The binder covered a mostly helical surface of serine acetyltransferase from Pseudobutyrivibrio, where leucines, isoleucines and aromatic rings lay among positively charged lysines. It was a 65-residue minibinder made of two helices joined by a loop.

Target sequence: MTKQEYKALLRADYLRYSTDTSLIGRIKTKKMKPGYEWSCWYRKLCYQNSHKYLKPLAFFTRLKFHKVSVKYGIDIPSHIPQIGAGFLIEHFSCIVIHTDAVIGKNVTIHQGIVIGTNDKGVPVIEDDVNIGAGAAVIGPITVGKGAIIGANAVVTHDVPPNAIVAGNPAKVLRTR

Starting binder: SEREEIREILEEDLEELEEQQRLYEAARRSGAFDEDDPGYVEFELQEIAEMIRMVREMLAELDRQ

Predicted complex (target, then binder):
Amino acid sequence: MTKQEYKALLRADYLRYSTDTSLIGRIKTKKMKPGYEWSCWYRKLCYQNSHKYLKPLAFFTRLKFHKVSVKYGIDIPSHIPQIGAGFLIEHFSCIVIHTDAVIGKNVTIHQGIVIGTNDKGVPVIEDDVNIGAGAAVIGPITVGKGAIIGANAVVTHDVPPNAIVAGNPAKVLRTR
Amino acid sequence: SEREEIREILEEDLEELEEQQRLYEAARRSGAFDEDDPGYVEFELQEIAEMIRMVREMLAELDRQ
Repeated sequence: MTKQEYKALLRADYLRYSTDTSLIGRIKTKKMKPGYEWSCWYRKLCYQNSHKYLKPLAFFTRLKFHKVSVKYGIDIPSHIPQIGAGFLIEHFSCIVIHTDAVIGKNVTIHQGIVIGTNDKGVPVIEDDVNIGAGAAVIGPITVGKGAIIGANAVVTHDVPPNAIVAGNPAKVLRTR
Repeated sequence: SEREEIREILEEDLEELEEQQRLYEAARRSGAFDEDDPGYVEFELQEIAEMIRMVREMLAELDRQ
């Protein structure tokens, strides 16, 4: 990962939380938006781990990442390799994502979600997906680009692109 | 060379950390967070200073090799 790629990821993530470009506004956003603070540590750790000579810094960053993760209840492993740009954690707490999950660009998640395994595989979340509060996405399924998963839905089957799904088990309500 | 490439990476990291330090120093001077979280800006400045020290030590070690 180049420094330019790292800065681009940070900028893409930031824009999901705020458009305030002022110095104080950027500091305030990091302080007041736990999801963005989590993203900052996650992206920094990914960058540092990509350069073997930065391992002492990566160790320090990993300790901070762990503290932030525990503080806000954002249980997403630091070595998850596939979180795309513009990741938005709309709220925080009780979030669990399996390390082998694939998460595309501009994905939104909310509090209380689970992206997990059923022992046969782990979900792929495509670009622009919105996962509502308390939803569970389980097993070797694909959630198609632009899909919206309703609050408290239990998703165990593929979701078509741009579909809106809800319920337990989740069913397609409509396609946008 | 590899040594020169590593030096450039470390120097860019240092410059970015120093920019972050200037941002938080400006926040300290303005008092923006003093009432809501009086220790916040000072804590962040201490973390940035520790990282700067680590990067400077890595640069110094590179020069000794």

All effects on binding described here, like the structures behind them, came from computational prediction and were not measured in a laboratory. A script chose the substitutions and made them on the template, meaning the best design so far.

## Design 1: I9L

The I9L variant's affinity for the target was estimated to be far lower than the template's. In the binder's first helix, I9 had rested against target H51 and L54, whereas the variant could not be placed reliably on the target. Leucine is similarly hydrophobic but branches farther from the backbone, so shape may have mattered here. I9 stayed.

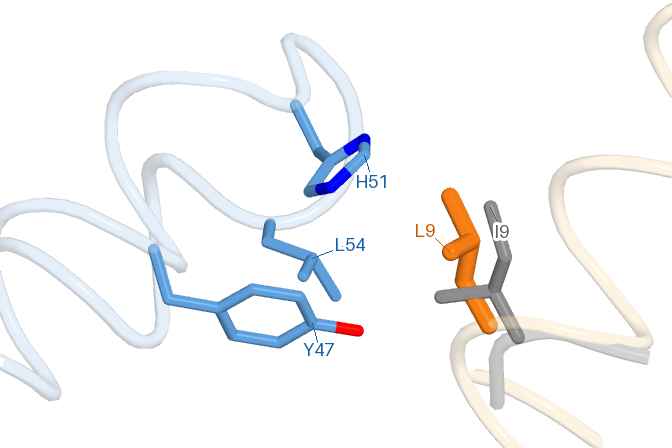
I9L beside target Y47, H51 and L54, with the old side chain in gray, the new one in orange and target residues in blue. These views use one predicted model apiece and draw its polar contacts as dashes; some don't hold up in repeat predictions, and the text doesn't count them.

## Design 2: E5K

For E5K, the predicted verdict was a loss. E5, in the first helix, had made no consistent contact with the target, so no broken interaction explained the variant's uncertain placement. The substitution was set aside.

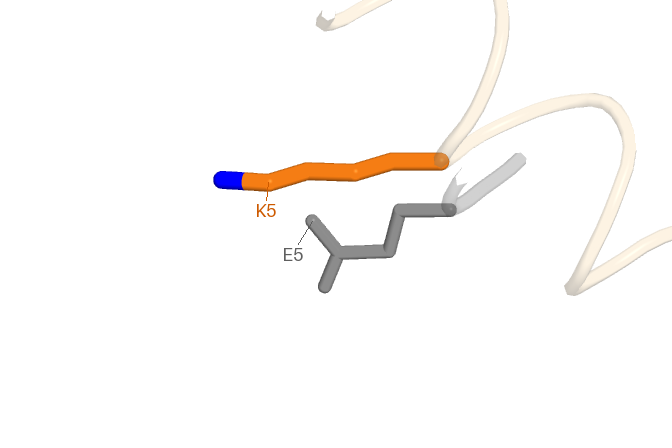
E5K, with no target residue close enough to be drawn.

## Design 3: E12D

E12D gave a worse binder in the prediction. E12, also in the first helix, had only grazed target K3, and the variant had no dependable binding position. Aspartate keeps the negative charge but may have held it too far from the lysine, although so faint a contact was thin evidence. The template kept E12.

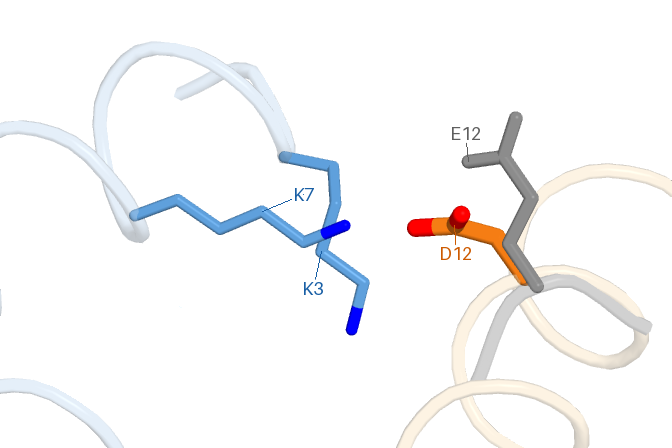
E12D laid onto the template's pose, near target K3 and K7.

## Design 4: D13K/Y40I/E47M

The affinity of D13K/Y40I/E47M was estimated to fall far below the template's. D13 in the first helix had formed a salt bridge with target K3. In the second helix, Y40 had leaned on target K31 and E47 had paired with target K64. No trustworthy complex emerged, and the set was dropped. Removing acids and adding a lysine beside a positive surface was a plausible cause, but the blame could not be assigned to one substitution.

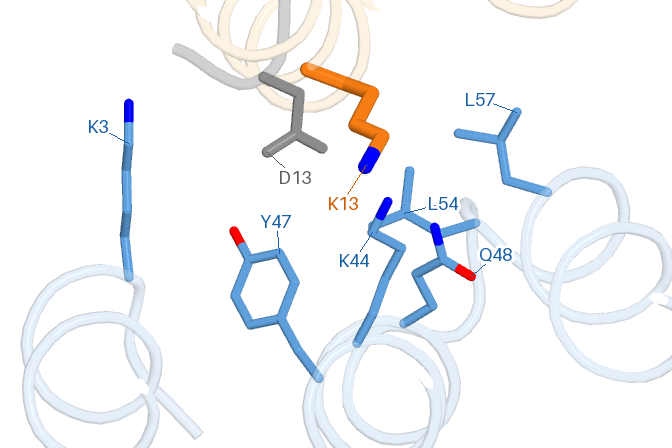
D13K among target K3, K44, Y47, Q48, L54 and L57.

## Design 5: E16I

The computed verdict on E16I was a loss. From the first helix, E16 had made a salt bridge to target K3, which an uncharged isoleucine cannot do. That may be why the variant's position was left unresolved. E16 was retained.

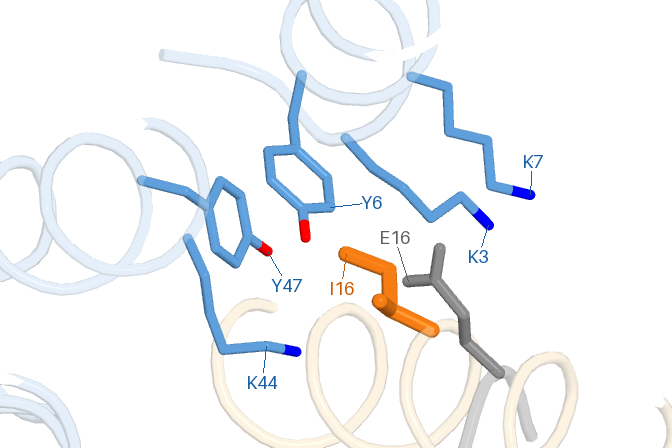
E16I with target K3, Y6, K7, K44 and Y47.

## Design 6: E47R

E47R was predicted to be a poorer binder. It replaced the second helix's acidic partner for target K64 with a positive side chain, probably turning attraction into repulsion. The variant found no convincing fit and was discarded.

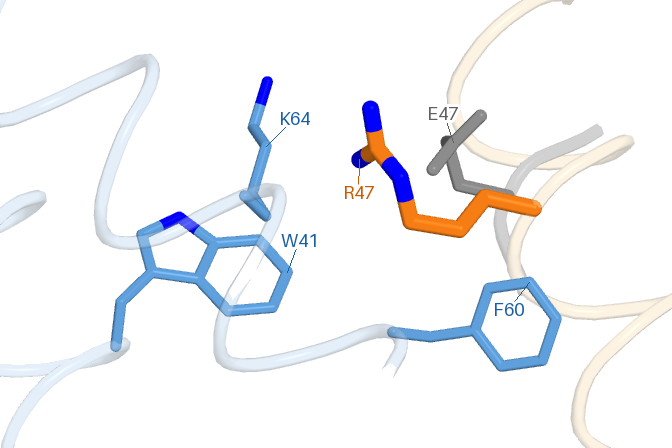
E47R near target W41, F60 and K64.

## Design 7: Y40D

The Y40D variant's estimated affinity was lower than the template's. Y40 had lain against target K31, and without it the binding arrangement was uncertain. An acid might seem a natural partner for lysine, but lysine also has a long hydrocarbon stem, which a broad ring may cover better than a short aspartate. Y40 remained.

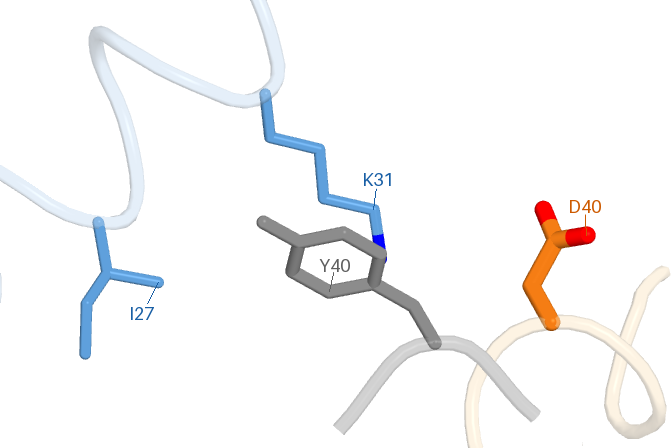
Y40D beside target I27 and K31.

## Design 8: L23T

For L23T, the predicted verdict was neutral. Binder L23, in the first helix, had touched the target's own L23, and threonine touched both that residue and target I27. A smaller, more polar side chain did about as well, suggesting that leucine was not essential here. The template was unchanged.

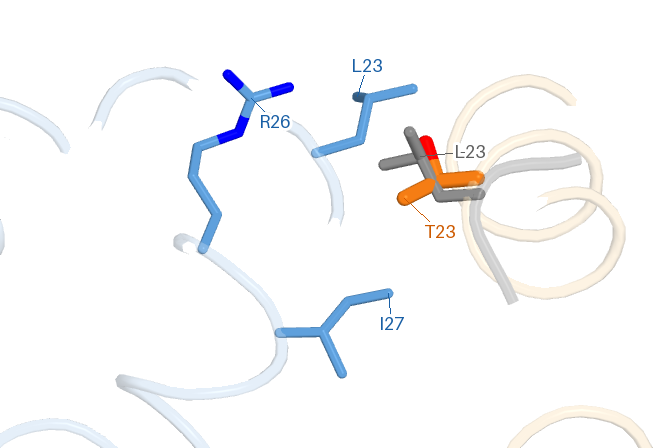
Binder substitution L23T with target L23, R26 and I27.

## Design 9: Q20Y/A32E

Q20Y/A32E made a worse binder, as modelled. Q20 in the first helix had lacked a stable target contact, while A32 in the loop had sat against target I24. The variant could not be positioned with confidence and was not kept. Glutamate may have suited that hydrophobic neighbour poorly, but the bulky tyrosine could also have been responsible.

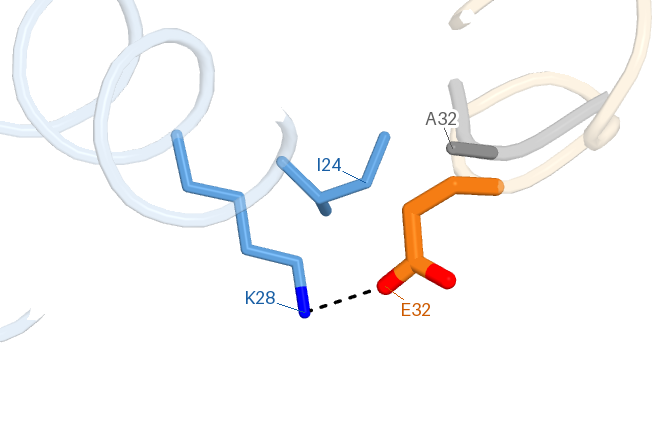
A32E near target I24 and K28.

## Design 10: E16D/F33Y/M58V

Affinity for E16D/F33Y/M58V was estimated to be far below that of the template. E16 had paired with target K3, the loop's F33 had nestled among target I24, I27, K28 and K31, and M58 in the second helix had covered target L54, P56 and L57. No reliable arrangement took their place. The shorter acid, the added hydroxyl or valine's reduced reach could each have hurt, and none was carried forward.

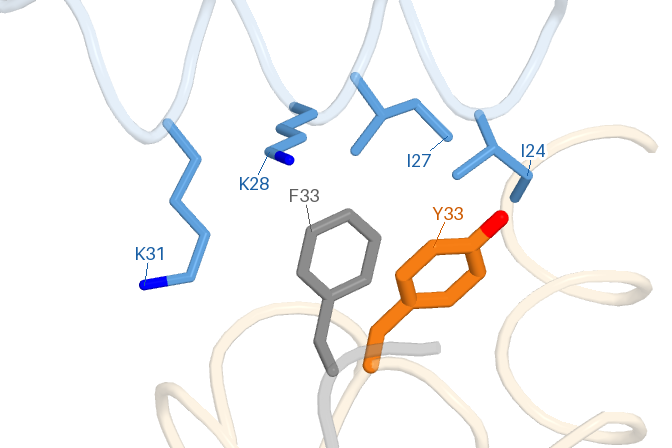
F33Y laid onto the template's pose, with target I24, I27, K28 and K31.

## Design 11: M58Q

The computed verdict on M58Q was a large loss. Methionine had lain across the nonpolar patch of target L54, P56 and L57, while the variant had no clear placement. Glutamine is similar in length but ends in a polar amide. Taken with the valine in the previous design, this hinted that the site favored both reach and hydrophobicity. M58 stayed.

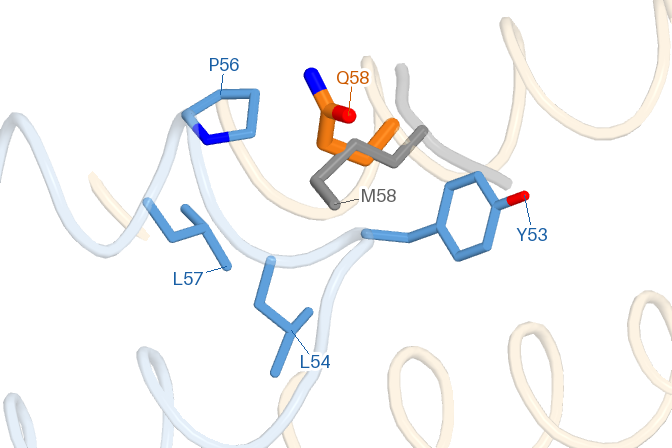
M58Q with target Y53, L54, P56 and L57.

## Design 12: D13E

D13E produced a better binder in the prediction and became the template. Glutamate preserved the salt bridge to target K3, added one to target K44 and packed against target L57, which binder M58 no longer touched. The extra methylene probably let the acid reach farther among the lysines while offering more nonpolar surface.

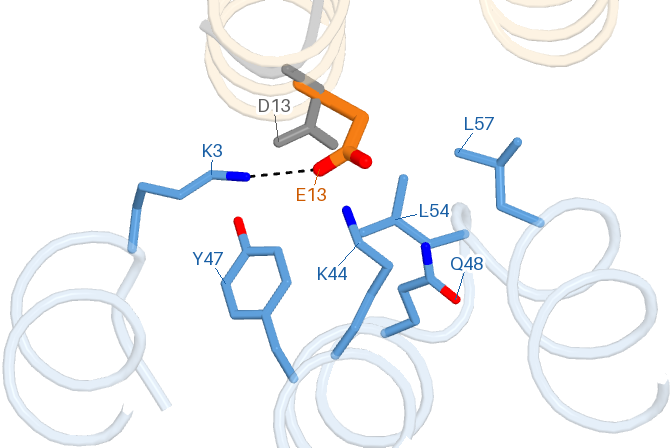
D13E among target K3, K44, Y47, Q48, L54 and L57.

## Design 13: I6A

The I6A variant's affinity was estimated to be higher than that of the new template, so A6 was carried forward with E13. Like isoleucine, alanine contacted target Y53 from the first helix. Around it, binder E5 now met Y53 too, and binder E13 gained a hydrogen bond to target Q48 and contact with target L54. Binder E2 lost its hydrogen bond to Y53, and binder M54 lost touch with target P56. The smaller side chain may have let the helix settle more comfortably.

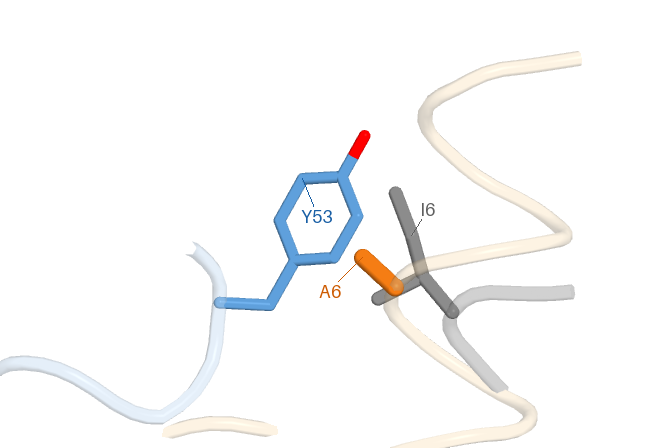
I6A beside target Y53.

## Design 14: E15R/L23M/F33N

For E15R/L23M/F33N, the predicted verdict was a heavy loss, and the template stood. Position 15 in the first helix made no lasting contact before or after. Binder L23 had by now been touching target L23 and I27, and methionine kept only the former. In the loop, N33 held none of phenylalanine's contacts with target I24, I27, K28 and K31.

Elsewhere, binder E16 and E44 gained salt bridges to target K7 and K30, respectively, and binder Y40 reached target I27. However, binder E13 lost its hydrogen bond to target Q48, and binder D37 its salt bridge to target K31. Losing the F33 ring seemed the likeliest cause, though it was not tested alone.

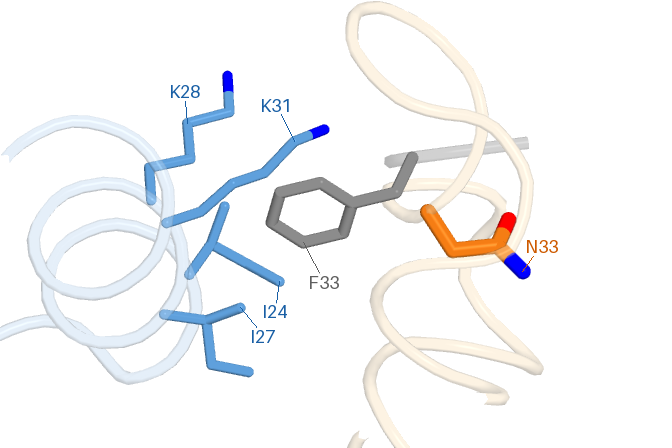
F33N with target I24, I27, K28 and K31.

## Design 15: L23G/M51F

L23G/M51F was modelled as a better binder, and both substitutions joined the template. Glycine only brushed target L23 and I27, where leucine had packed. In the second helix, M51 had touched just target F60, but phenylalanine spread across target W41, L57, F60, T61 and K64. Target K64 also gained packing from binder E47 and a salt bridge from binder E50. The ring's fit in this aromatic neighbourhood plausibly drove the gain, although the two substitutions were not separated.

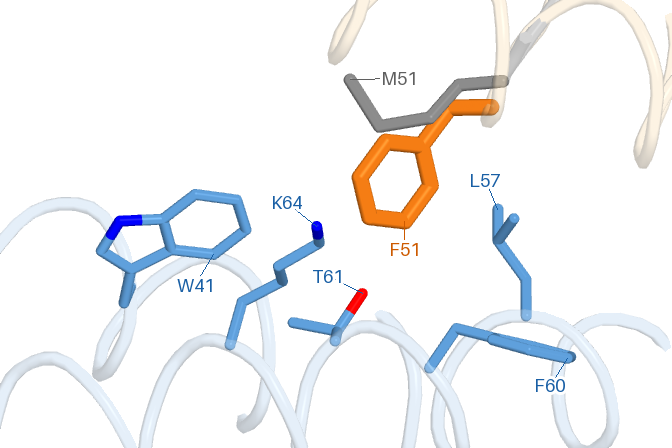
M51F among target W41, L57, F60, T61 and K64.

## Design 16: E5K/A26R/M54L

The estimated affinity of E5K/A26R/M54L exceeded the template's, and all three were kept. K5 lay against target Y53, as E5 had. Late in the first helix, R26 packed against target L23, which alanine had scarcely reached. In the second helix, binder L54 preserved methionine's contacts with target L57 and F60. Binder E2 also regained its hydrogen bond to target Y53, and binder E16 formed a salt bridge with target K7.

Arginine's reach or leucine's shape may have helped, but no substitution could be credited individually. E5K alone had been a predicted loss in design 2, so either its effect depended on its surroundings or its companions outweighed it.

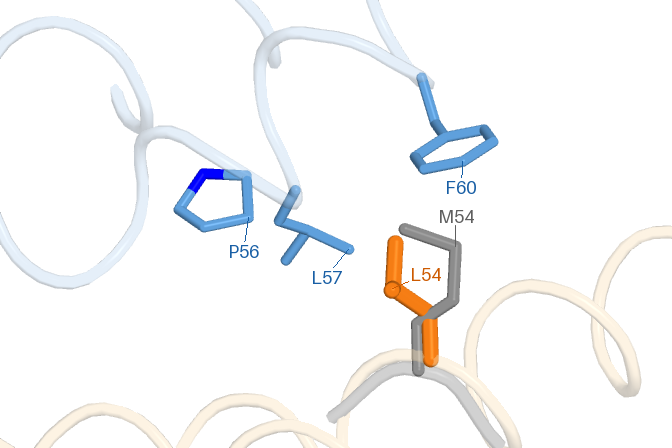
M54L near target P56, L57 and F60.

## What the target favored

Design 16 was the best overall, with a confidently modelled interface and predicted binding far better than at the start. It carried E5K/I6A/D13E/L23G/A26R/M51F/M54L.

Final binder: SEREKAREILEEELEELEEQQRGYERARRSGAFDEDDPGYVEFELQEIAEFIRLVREMLAELDRQ

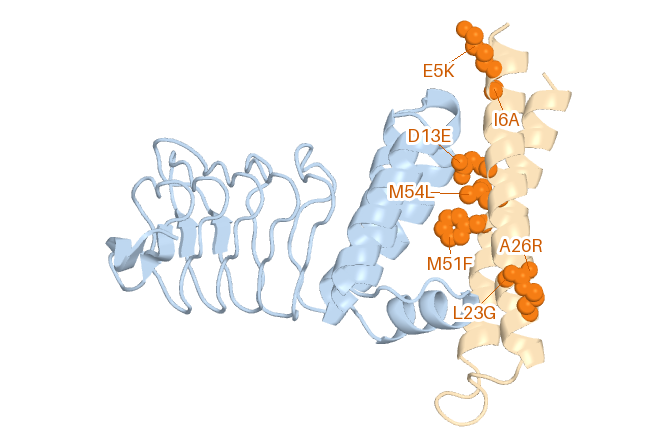
The whole final complex, with the target in pale blue, the binder in pale orange and side chains that differ from the start as orange spheres.

The predictions favored acids facing the target's lysines: binder E13 and E16 at K3, E16 also at K7, D37 at K31, and E47 and E50 at K64. At position 13, glutamate did better than the shorter aspartate.

They also favored well-fitted packing. On the binder, this meant isoleucine at 9 against target H51, Y53 and L54, a small alanine at 6 beside target Y53, and methionine at 58 over target P56. Rings appeared to suit binder position 33 by target I24 and I27, position 40 on target K31, and position 51 by target W41 and F60, though the evidence for 33 and 51 came from combined substitutions. Binder position 23 tolerated smaller residues.

The predictions argued against neutralizing or reversing the lysine-facing acids, putting polar side chains in place of binder F33, Y40 or M58, and assuming that a swap as mild as I9L would be harmless.